# Fitting an antibody to Peroxisomal protein 2

The target is Peroxisomal protein 2 from the fission yeast Schizosaccharomyces pombe. The site is a patch of helices and neighboring loops, rich in arginine and lysine, and the binder is an antibody Fv made of heavy and light variable domains.

Target sequence: MTHNTMLQRFNGLLEPTHLYIVSVVAYSACNRPDKISGIAKEAMEHVGPSIYPKLREALVKSSPLVGFPRTINSLREMTTNIPPPFPDEFARAADADIDTGKRGKIYFEKTYGKVTQRVLRSMQSSSLDLANIALDYAYGKVLSFNEVVSPLETSLMIIAALVPQDVNPQLRGHLKGALNHGATKEQVMSARNIALEISKECGIQFKGDIETL

Starting binder: VH: EVQLVQSGAEVKKPGSSVKVSCKASGYRFSNWAISWVRQAPGQGLEWMGVIIPIGGAANYAQKFQGRVTITADESTSTAYMELSSLRSEDTAVYYCARDLFFGYDYFDYWGQGTLVTVSS VL: NFMLTQPHSVSESPGKTVTISCTRSSGSIADHYVQWYQQRPGSAPTTVIYDDNQRPSGVPDRFSGSIDSSSNSASLTISGLKTEDEADYYCQSEDSSNHEYVFGGGTKLTVL

In silico complex, binder last:
């Protein structure tokens, strides 16, 4: 089959590491954990074993967006079918010594720039608790930890997680936010388009057009 | 293609009310806010308020608080602006505009405008 | 509460460059995005600059926006002026304290 690999299928749209991050997270968000091990095997063959901890961290980082049940199943498929090339560790062990709430706030402000307060007020208008959980846990503990998956890679991962969920308001903010974290317009649009094609393959029904830059 | 089509021109007497409609097409109505902006003859643009698509929440410029009501009907993809206790200085072209509210602070598409004339 | 002050009018010849200023009366111009709208006679406004200096698709690159924190102002610059650029131009920014949008008073550009 002429387009059997992710690299062949999406040739030239993203560098291989970014392609594999976007791909595993998009399939996880589509509830297709059965696709994860094949992609991880391809990634290790083309990039090397060092990509395995990146893919694991990308899936962990996706959990506030994708949800724990789908993330657990996706990680299980990867670890069960591919022996980890390195021992697992607590990647965030050093976080015990820093103010992750402050780190998360800075990351949130970088994502949204000058519209940060408008976005924060929008969340607070629905639930003060949800806004605090988003800042303290989603941004503080999860998304702003960038020692394994960079801010740019995190933004591409977020796009891949959101496209299958058909949530244009949040996707709109993160398409722009990816630029603020150093992604090019081409990288952002490629991540969005790859996630859209994966979503269509997985049978995701969209209520309308998916946001673009 | 995104379009905002407004109701036709109106002539009103002082003390009455006017309700202008704005029908949206070409996008999912609930994903974007609608702002209302007016322009008196020979004057500049003046923001009146916004309807936020989730929950139907509206926010009004302080100048119009108590006289303006902005609503939306998702089933018809239509926003409405009603201005009460009309005065001659309310004579203006009233625009609706699609307002980006997640990540942005600008209006990307505008309706054609509705002239409201208030005269005795 | 703040005002955005623009010159009432500017004029310049075809092919030349014009700059339209937008000065914020209180608070920092740099703390909120500035947008610029073009309005031709009898027409609705259209966006020519958003997010201080970004052009929507279809807007020529001879339109540019900038921020000057020292004068607390934004500027719209139009190079290579064409007769079709003759219009009213409005800047806009947010009053986050009152959750309102504020427009400048408008500038009539005449291309002679």
């Amino acid at each position: 089959m002429t387009h059997n690999t992710m690299l062949q299928r999406f040739n030239g749209l993203l560098e291989p590491t970014h392609l594999y991050i976007v791909s595993v997270v998009a399939y996880s968000a589509c509830n297709r954990p059965d696709k994860i091990s094949g992609i991880a095997k391809e990634a290790m063959e083309h990039v090397g074993p060092s990509i395995y901890p990146k893919l694991r961290e990308a899936l962990v980082k996706s959990s506030p967006l994708v949800g724990f049940p789908r993330t657990i199943n996706s990680l299980r498929e990867m670890t069960t079918n591919i022996p980890p090339p390195f021992p697992d560790e607590f990647a965030r062990a050093a976080d015990a010594d820093i103010d992750t709430g402050k780190r998360g706030k800075i990351y949130f402000e970088k994502t949204y720039g000058k519209v940060t307060q408008r976005v924060l007020r929008s969340m607070q208008s629905s639930s003060l608790d949800l806004a605090n959980i988003a800042l303290d846990y989603a941004y503080g503990k999860v998304l702003s930890f960038n020692e394994v998956v960079s801010p740019l890679e995190t933004s591409l991962m977020i796009i891949a997680a959101l496209v299958p969920q058909d949530v244009n308001p949040q996707l709109r903010g993160h398409l722009k936010g990816a630029l603020n974290h150093g992604a090019t317009k081409e990288q952002v649009m490629s991540a969005r388009n790859i996630a859209l094609e994966i979503s269509k393959e997985c049978g995701i029904q969209f209520k309308g057009d998916i946001e673009t830059l | 293609e995104v379009q905002l089509v407004q109701s036709g021109a109106e002539v009103k007497k002082p003390g009455s009310s006017v309700k202008v409609s704005c029908k949206a097409s070409g996008y999912r109505f609930s994903n974007w806010a609608i702002s209302w902006v007016r322009q008196a003859p020979g004057q500049g643009l003046e923001w009146m308020g916004v309807i936020i698509p989730i929950g139907g929440a509206a926010n009004y410029a302080q100048k119009f608080q108590g006289r303006v009501t902005i609503t939306a009907d998702e089933s018809t993809s239509t926003a409405y602006m009603e201005l009460s206790s009309l005065r001659s200085e309310d004579t203006a072209v009233y625009y609706c505009a699609r307002d980006l509210f997640f990540g942005y602070d600008y209006f990307d598409y505008w309706g054609q405008g509705t002239l409201v004339t208030v005269s005795s | 509460n703040f005002m955005l002050t623009q010159p009432h009018s500017v004029s310049e010849s075809p092919g030349k460059t014009v700059t339209i200023s937008c000065t914020r009366s209180s608070g920092s111009i740099a703390d909120h995005y500035v947008q610029w709208y073009q309005q031709r006679p009898g027409s609705a406004p259209t966006t020519v600059i958003y997010d201080d200096n970004q052009r929507p698709s279809g807007v020529p690159d001879r339109f540019s926006g900038s921020i000057d924190s020292s004068s607390n102002s934004a500027s719209l610059t139009i190079s290579g002026l064409k007769t079709e650029d003759e219009a009213d131009y409005y800047c806009q920014s947010e009053d986050s304290s009152n959750h309102e949008y504020v427009f400048g008073g408008g500038t009539k550009l005449t291309v002679l």

Every structure and outcome here is a computed prediction, untested by experiment. Residues are numbered sequentially along each chain, without an antibody numbering scheme. Each trial is compared with the parent, the best design up to that point.

## The light chain's third loop and the heavy chain's first

The first trial changes light Glu94 to Asp, shortening a side chain that forms a salt bridge with target Arg121. Of the two designs, the better predicted binder is the parent, by a wide margin. The variant cannot be placed reliably on the target, so its contacts offer no explanation, though Asp may be too short to reach.

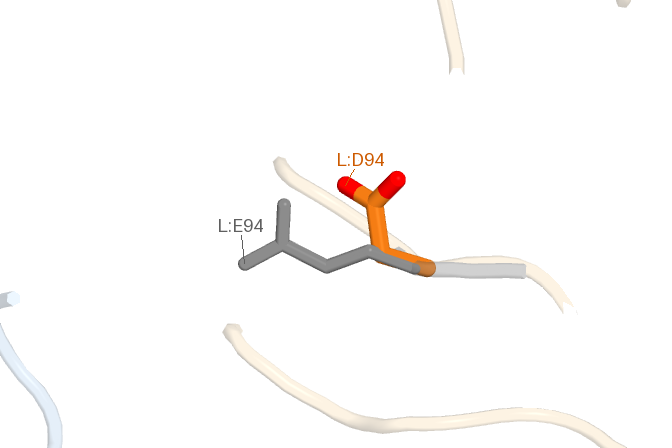
Light Glu94 to Asp, with the old binder overlaid on the new pose, the old side chain gray and the new one orange; target residues, blue in other close-ups, are too distant to be drawn. Only one of the repeated predictions is pictured each time, with dashes for its possible hydrogen bonds; some don't hold up in repeat predictions, and the text doesn't count them.

Next comes heavy Arg28 to Glu. The arginine pairs with target Asp166 and rests against target Lys207. Once Glu is introduced, the predicted interaction weakens. The lysine contact survives, but the salt bridge disappears, as does a backbone hydrogen bond from heavy Gly103 to target Lys176. Placing an acid near the target's aspartate probably contributes.

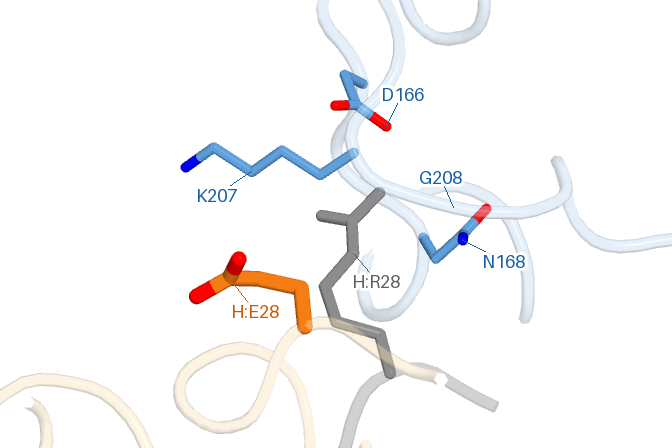
Heavy Arg28 to Glu, with target Asp166, Asn168, Lys207 and Gly208.

Light Glu94 to Phe replaces the partner of target Arg121 with an aromatic ring. This substitution pushes predicted binding upward, and the variant becomes the parent. Phe94 lies against target Arg118, while heavy Asn31 gains contact with target Asn168. A ring alongside an arginine seems to be worth more here than the original charge pair.

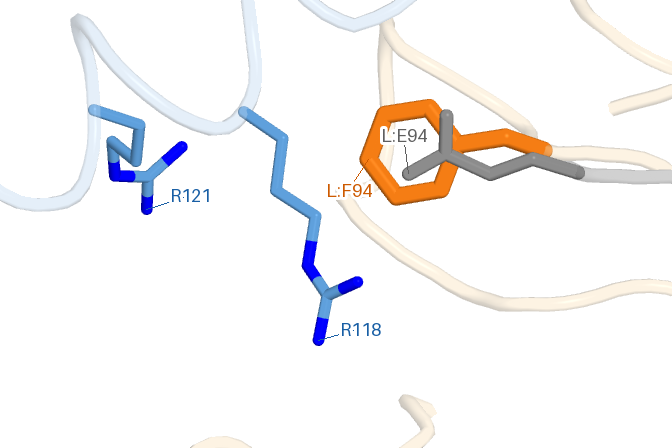
Light Glu94 to Phe, with target Arg118 and Arg121.

Heavy Trp32 to Gln puts an amide in place of a ring that touches target Arg172 and Glu211. The variant's predicted affinity probably stays level with the parent's, so Trp remains. Gln hydrogen-bonds to both residues, which may offset the lost ring contact. Elsewhere, heavy Asp105 loses its salt bridge to target Arg118.

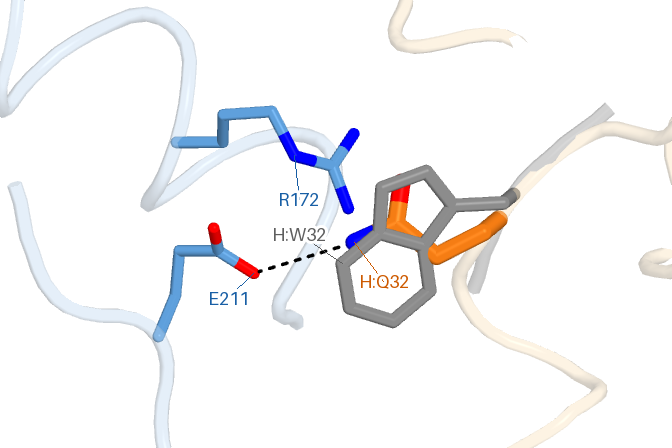
Heavy Trp32 to Gln, with target Arg172 and Glu211.

Heavy Trp32 to Tyr presents a different ring to the same target residues. With Tyr, the binder is predicted to hold the target more tightly, and the substitution is carried forward. Tyr32 stays against target Arg172 and hydrogen-bonds to target Glu211. It plausibly combines the ring contact of Trp with the polar bonding of Gln.

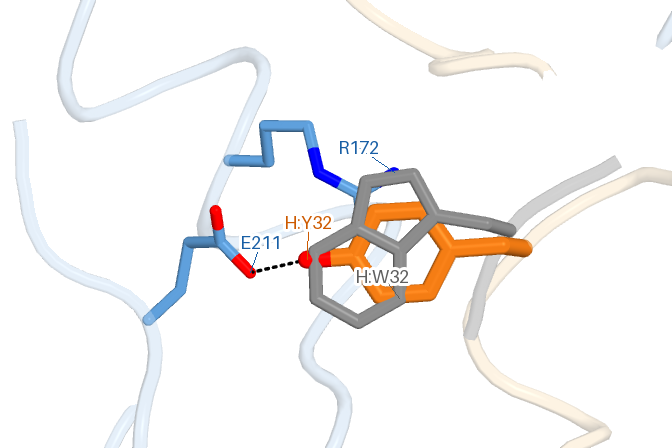
Heavy Trp32 to Tyr, with target Arg172 and Glu211.

## Around target Pro169 and Arg172

Heavy Phe101 to His alters a residue that only grazes target Arg118, Ser122 and Arg172. Computed affinity stays level, and the parent keeps Phe. His settles against target Arg118 and makes a backbone hydrogen bond with target Arg172. These contacts bring no evident gain, and either ring appears acceptable.

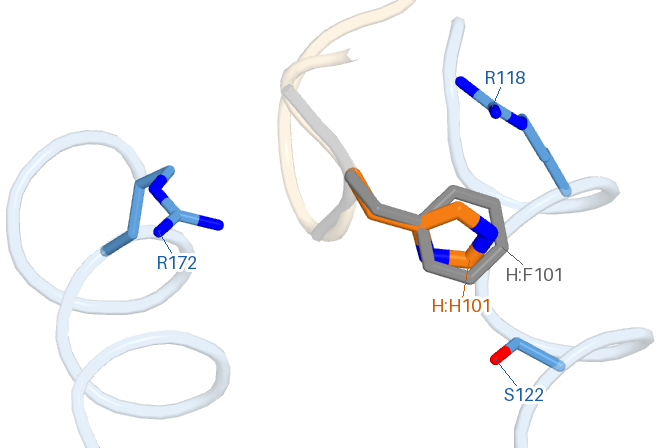
Heavy Phe101 to His, with target Arg118, Ser122 and Arg172.

Heavy Asn31 to Trp enlarges a residue that touches target Asn168 and shares a backbone hydrogen bond with target Arg172. Between parent and variant, the better predicted binder is the parent. Trp keeps those contacts and spreads over target Asp166, Pro169 and Gly208, but heavy Arg28 loses its salt bridge to that aspartate. The bulky ring may crowd this edge of the site.

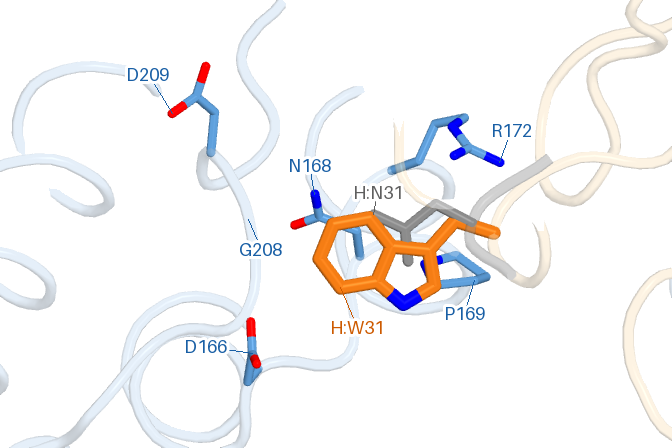
Heavy Asn31 to Trp, with target Asp166, Asn168, Pro169, Arg172 and Gly208.

Heavy Ile54 to Met changes a position in the second heavy loop that has no consistent contact with the target. Once Met is introduced, the modelled interaction persists essentially unaltered, and Ile stays. Met finds no lasting partner either, which likely explains the tie. The salt bridge from heavy Asp105 to target Arg118 again drops out without apparent cost.

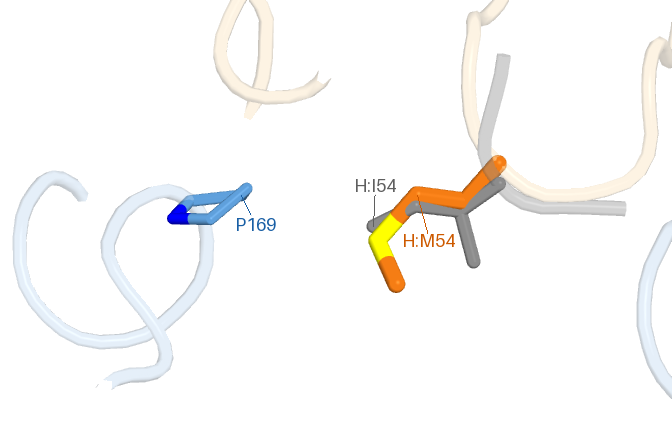
Heavy Ile54 to Met, with target Pro169.

The next trial combines heavy Arg28 to Lys, heavy Asn31 to Met and light Asp31 to Glu. In the parent, the arginine meets target Asp166 and Lys207, the asparagine meets target Asn168 and Arg172, and the aspartate brushes target Lys114. Together, the substitutions push predicted binding downward, and none is kept.

Heavy Lys28 forms no salt bridge, heavy Met31 trades the asparagine's contacts for target Pro169, and light Glu31 remains peripheral. Light Phe94 and Tyr101 also lose their close fit against target Arg118. The missing polar contacts are a plausible cause, but no single substitution can be blamed.

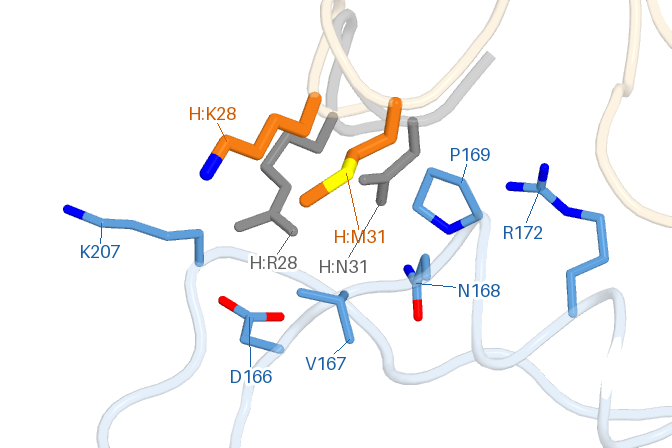
Heavy Asn31 to Met and Arg28 to Lys, with target Asp166, Asn168, Pro169, Arg172 and Lys207.

Heavy Phe102 to Tyr adds a hydroxyl to a ring seated on target Val119 and Pro169. The variant's predicted affinity probably matches the parent's, so Phe is retained. Tyr keeps that seat, reaches target Tyr112 and bonds backbone to backbone with target Gly173. Meanwhile heavy Arg28 loses its salt bridge, so gains and losses may cancel.

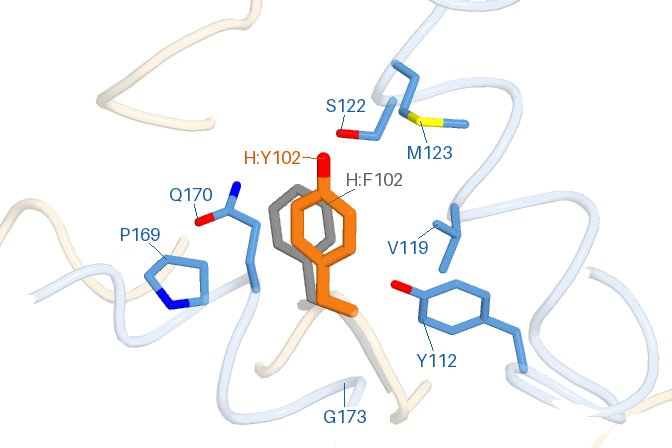
Heavy Phe102 to Tyr, with target Tyr112, Val119, Pro169 and Gly173.

Another trial joins heavy Asn31 to Asp, heavy Phe102 to Trp and light Tyr101 to Trp. Beforehand, the asparagine contacts target Asn168 and Arg172, the phenylalanine covers target Val119 and Pro169, and the tyrosine touches and hydrogen-bonds to target Arg118. With these substitutions, the binder is expected to grip more tightly, and all three pass into the parent.

Heavy Asp31 adds a hydrogen bond to target Asn168. Heavy Trp102 hydrogen-bonds to target Tyr112 and extends across target Ser122, Met123 and Gln170, while light Trp101 stays against target Arg118 without the hydrogen bond. Any of these substitutions could contribute, and this trial cannot separate them.

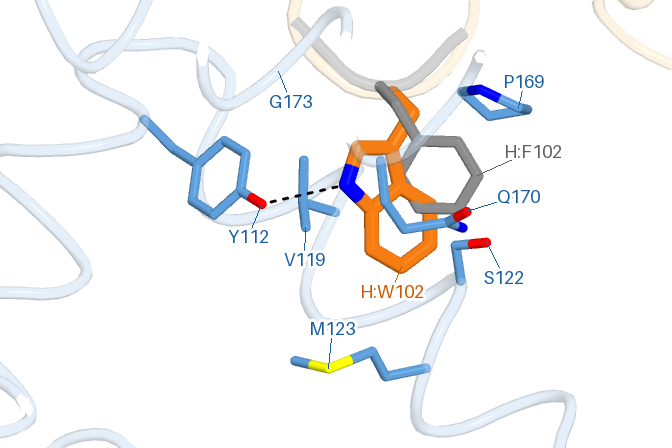
Heavy Phe102 to Trp, with target Tyr112, Val119, Ser122, Met123, Pro169 and Gln170.

## The third heavy loop and target Lys176

Heavy Asp105 to Tyr comes paired with light Asp51 to Gln. The heavy aspartate touches target Val115 and forms a salt bridge with target Arg118, while the light one pairs with target Lys176. For this variant, predicted affinity falls far below the parent's, and both aspartates stay.

Heavy Tyr105 lies against target Arg172 and Lys176 and hydrogen-bonds to the backbone of target Thr212. Light Gln51 scarcely reaches the lysine, and heavy Trp102 loses its hydrogen bond to target Tyr112. Removing two acids opposite a basic surface is a likely cause, although earlier ties suggest that the heavy Asp105 bridge alone can be spared.

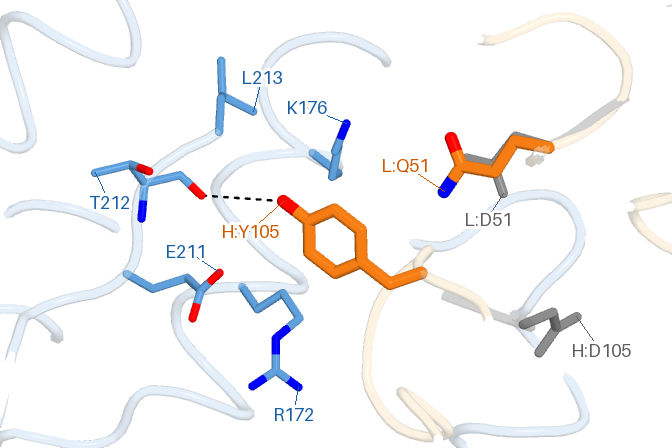
Heavy Asp105 to Tyr and light Asp51 to Gln, with the old binder overlaid on the new pose, beside target Arg172, Lys176 and Thr212.

Heavy Gly103 to Phe adds a ring where glycine makes a backbone hydrogen bond with target Lys176. Of the two designs, the parent is by far the better predicted binder. Phe103 loses that bond and contacts target Tyr112, Val119, Pro169, Gln170 and Gly173, largely the surface that heavy Trp102 covers in the parent. Heavy Tyr32 also loses its hydrogen bond to target Glu211. The neighboring rings may compete for space, or the loop may need glycine's flexibility.

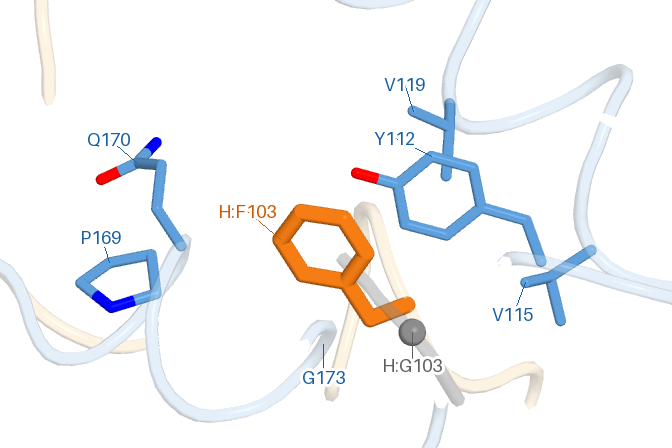
Heavy Gly103 to Phe, with target Tyr112, Val119, Pro169, Gln170 and Gly173.

Heavy Trp102 to Phe shrinks the ring that hydrogen-bonds to target Tyr112 and covers the patch around target Val119 and Pro169. Once Phe is restored, the predicted interaction is about as strong as before, and the parent keeps Trp. Phe touches target Val119, Met123 and Pro169 and bonds backbone to backbone with target Gly173. The earlier joint gain therefore probably owes more to heavy Asp31, light Trp101 or both than to heavy Trp102.

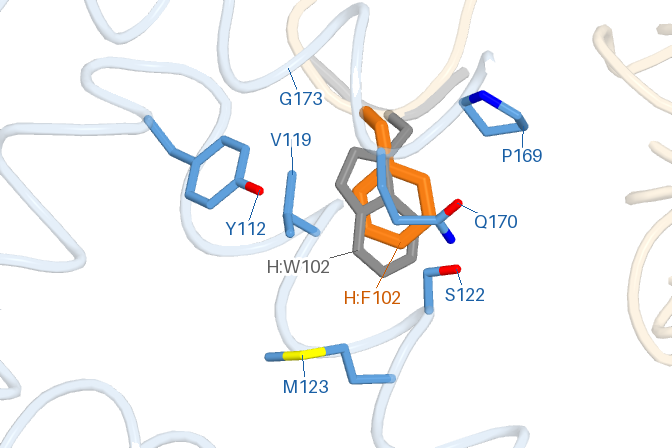
Heavy Trp102 to Phe, with target Tyr112, Val119, Met123, Pro169 and Gly173.

## The whole interface

The best design in this series carries heavy Asp31, Tyr32 and Trp102 with light Phe94 and Trp101. It is predicted to bind far better than the starting design, and its interface is modelled with confidence.

Final binder: VH: EVQLVQSGAEVKKPGSSVKVSCKASGYRFSDYAISWVRQAPGQGLEWMGVIIPIGGAANYAQKFQGRVTITADESTSTAYMELSSLRSEDTAVYYCARDLFWGYDYFDYWGQGTLVTVSS VL: NFMLTQPHSVSESPGKTVTISCTRSSGSIADHYVQWYQQRPGSAPTTVIYDDNQRPSGVPDRFSGSIDSSSNSASLTISGLKTEDEADYYCQSFDSSNHEWVFGGGTKLTVL

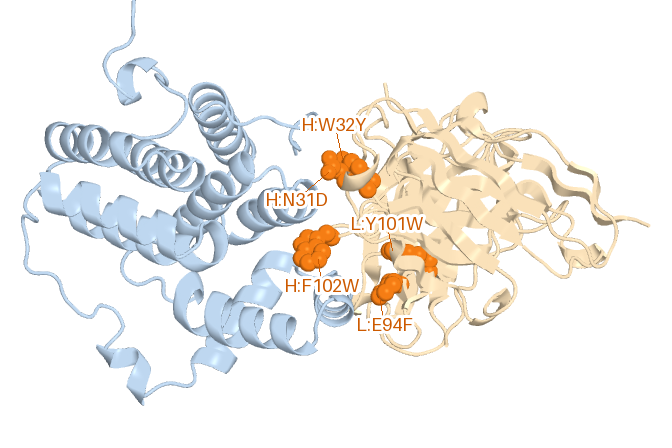
The final complex, with the target pale blue, the binder pale orange and side chains that differ from the start as orange spheres.

The predictions favor a binder that meets this target's basic residues with both rings and acids. Target Arg118 takes light Phe94 and Trp101 as aromatic neighbors, and heavy Asp99 and Asp105 as charge partners. Light Asp51 and Asp52 pair with target Lys176 and Lys114, respectively. Beside target Arg172, heavy position 32 does best with Tyr, a ring that can also hydrogen-bond to target Glu211.

The patch around target Val119 and Pro169 accepts Phe, Tyr or Trp at heavy 102. Nearby, the favored designs keep Arg at heavy 28, a small polar residue at heavy 31 and Gly at heavy 103. The predictions argue against an acid at heavy 28, bulky rings at heavy 31 or 103, Asp at light 94, and replacing the acids at heavy 105 and light 51 together.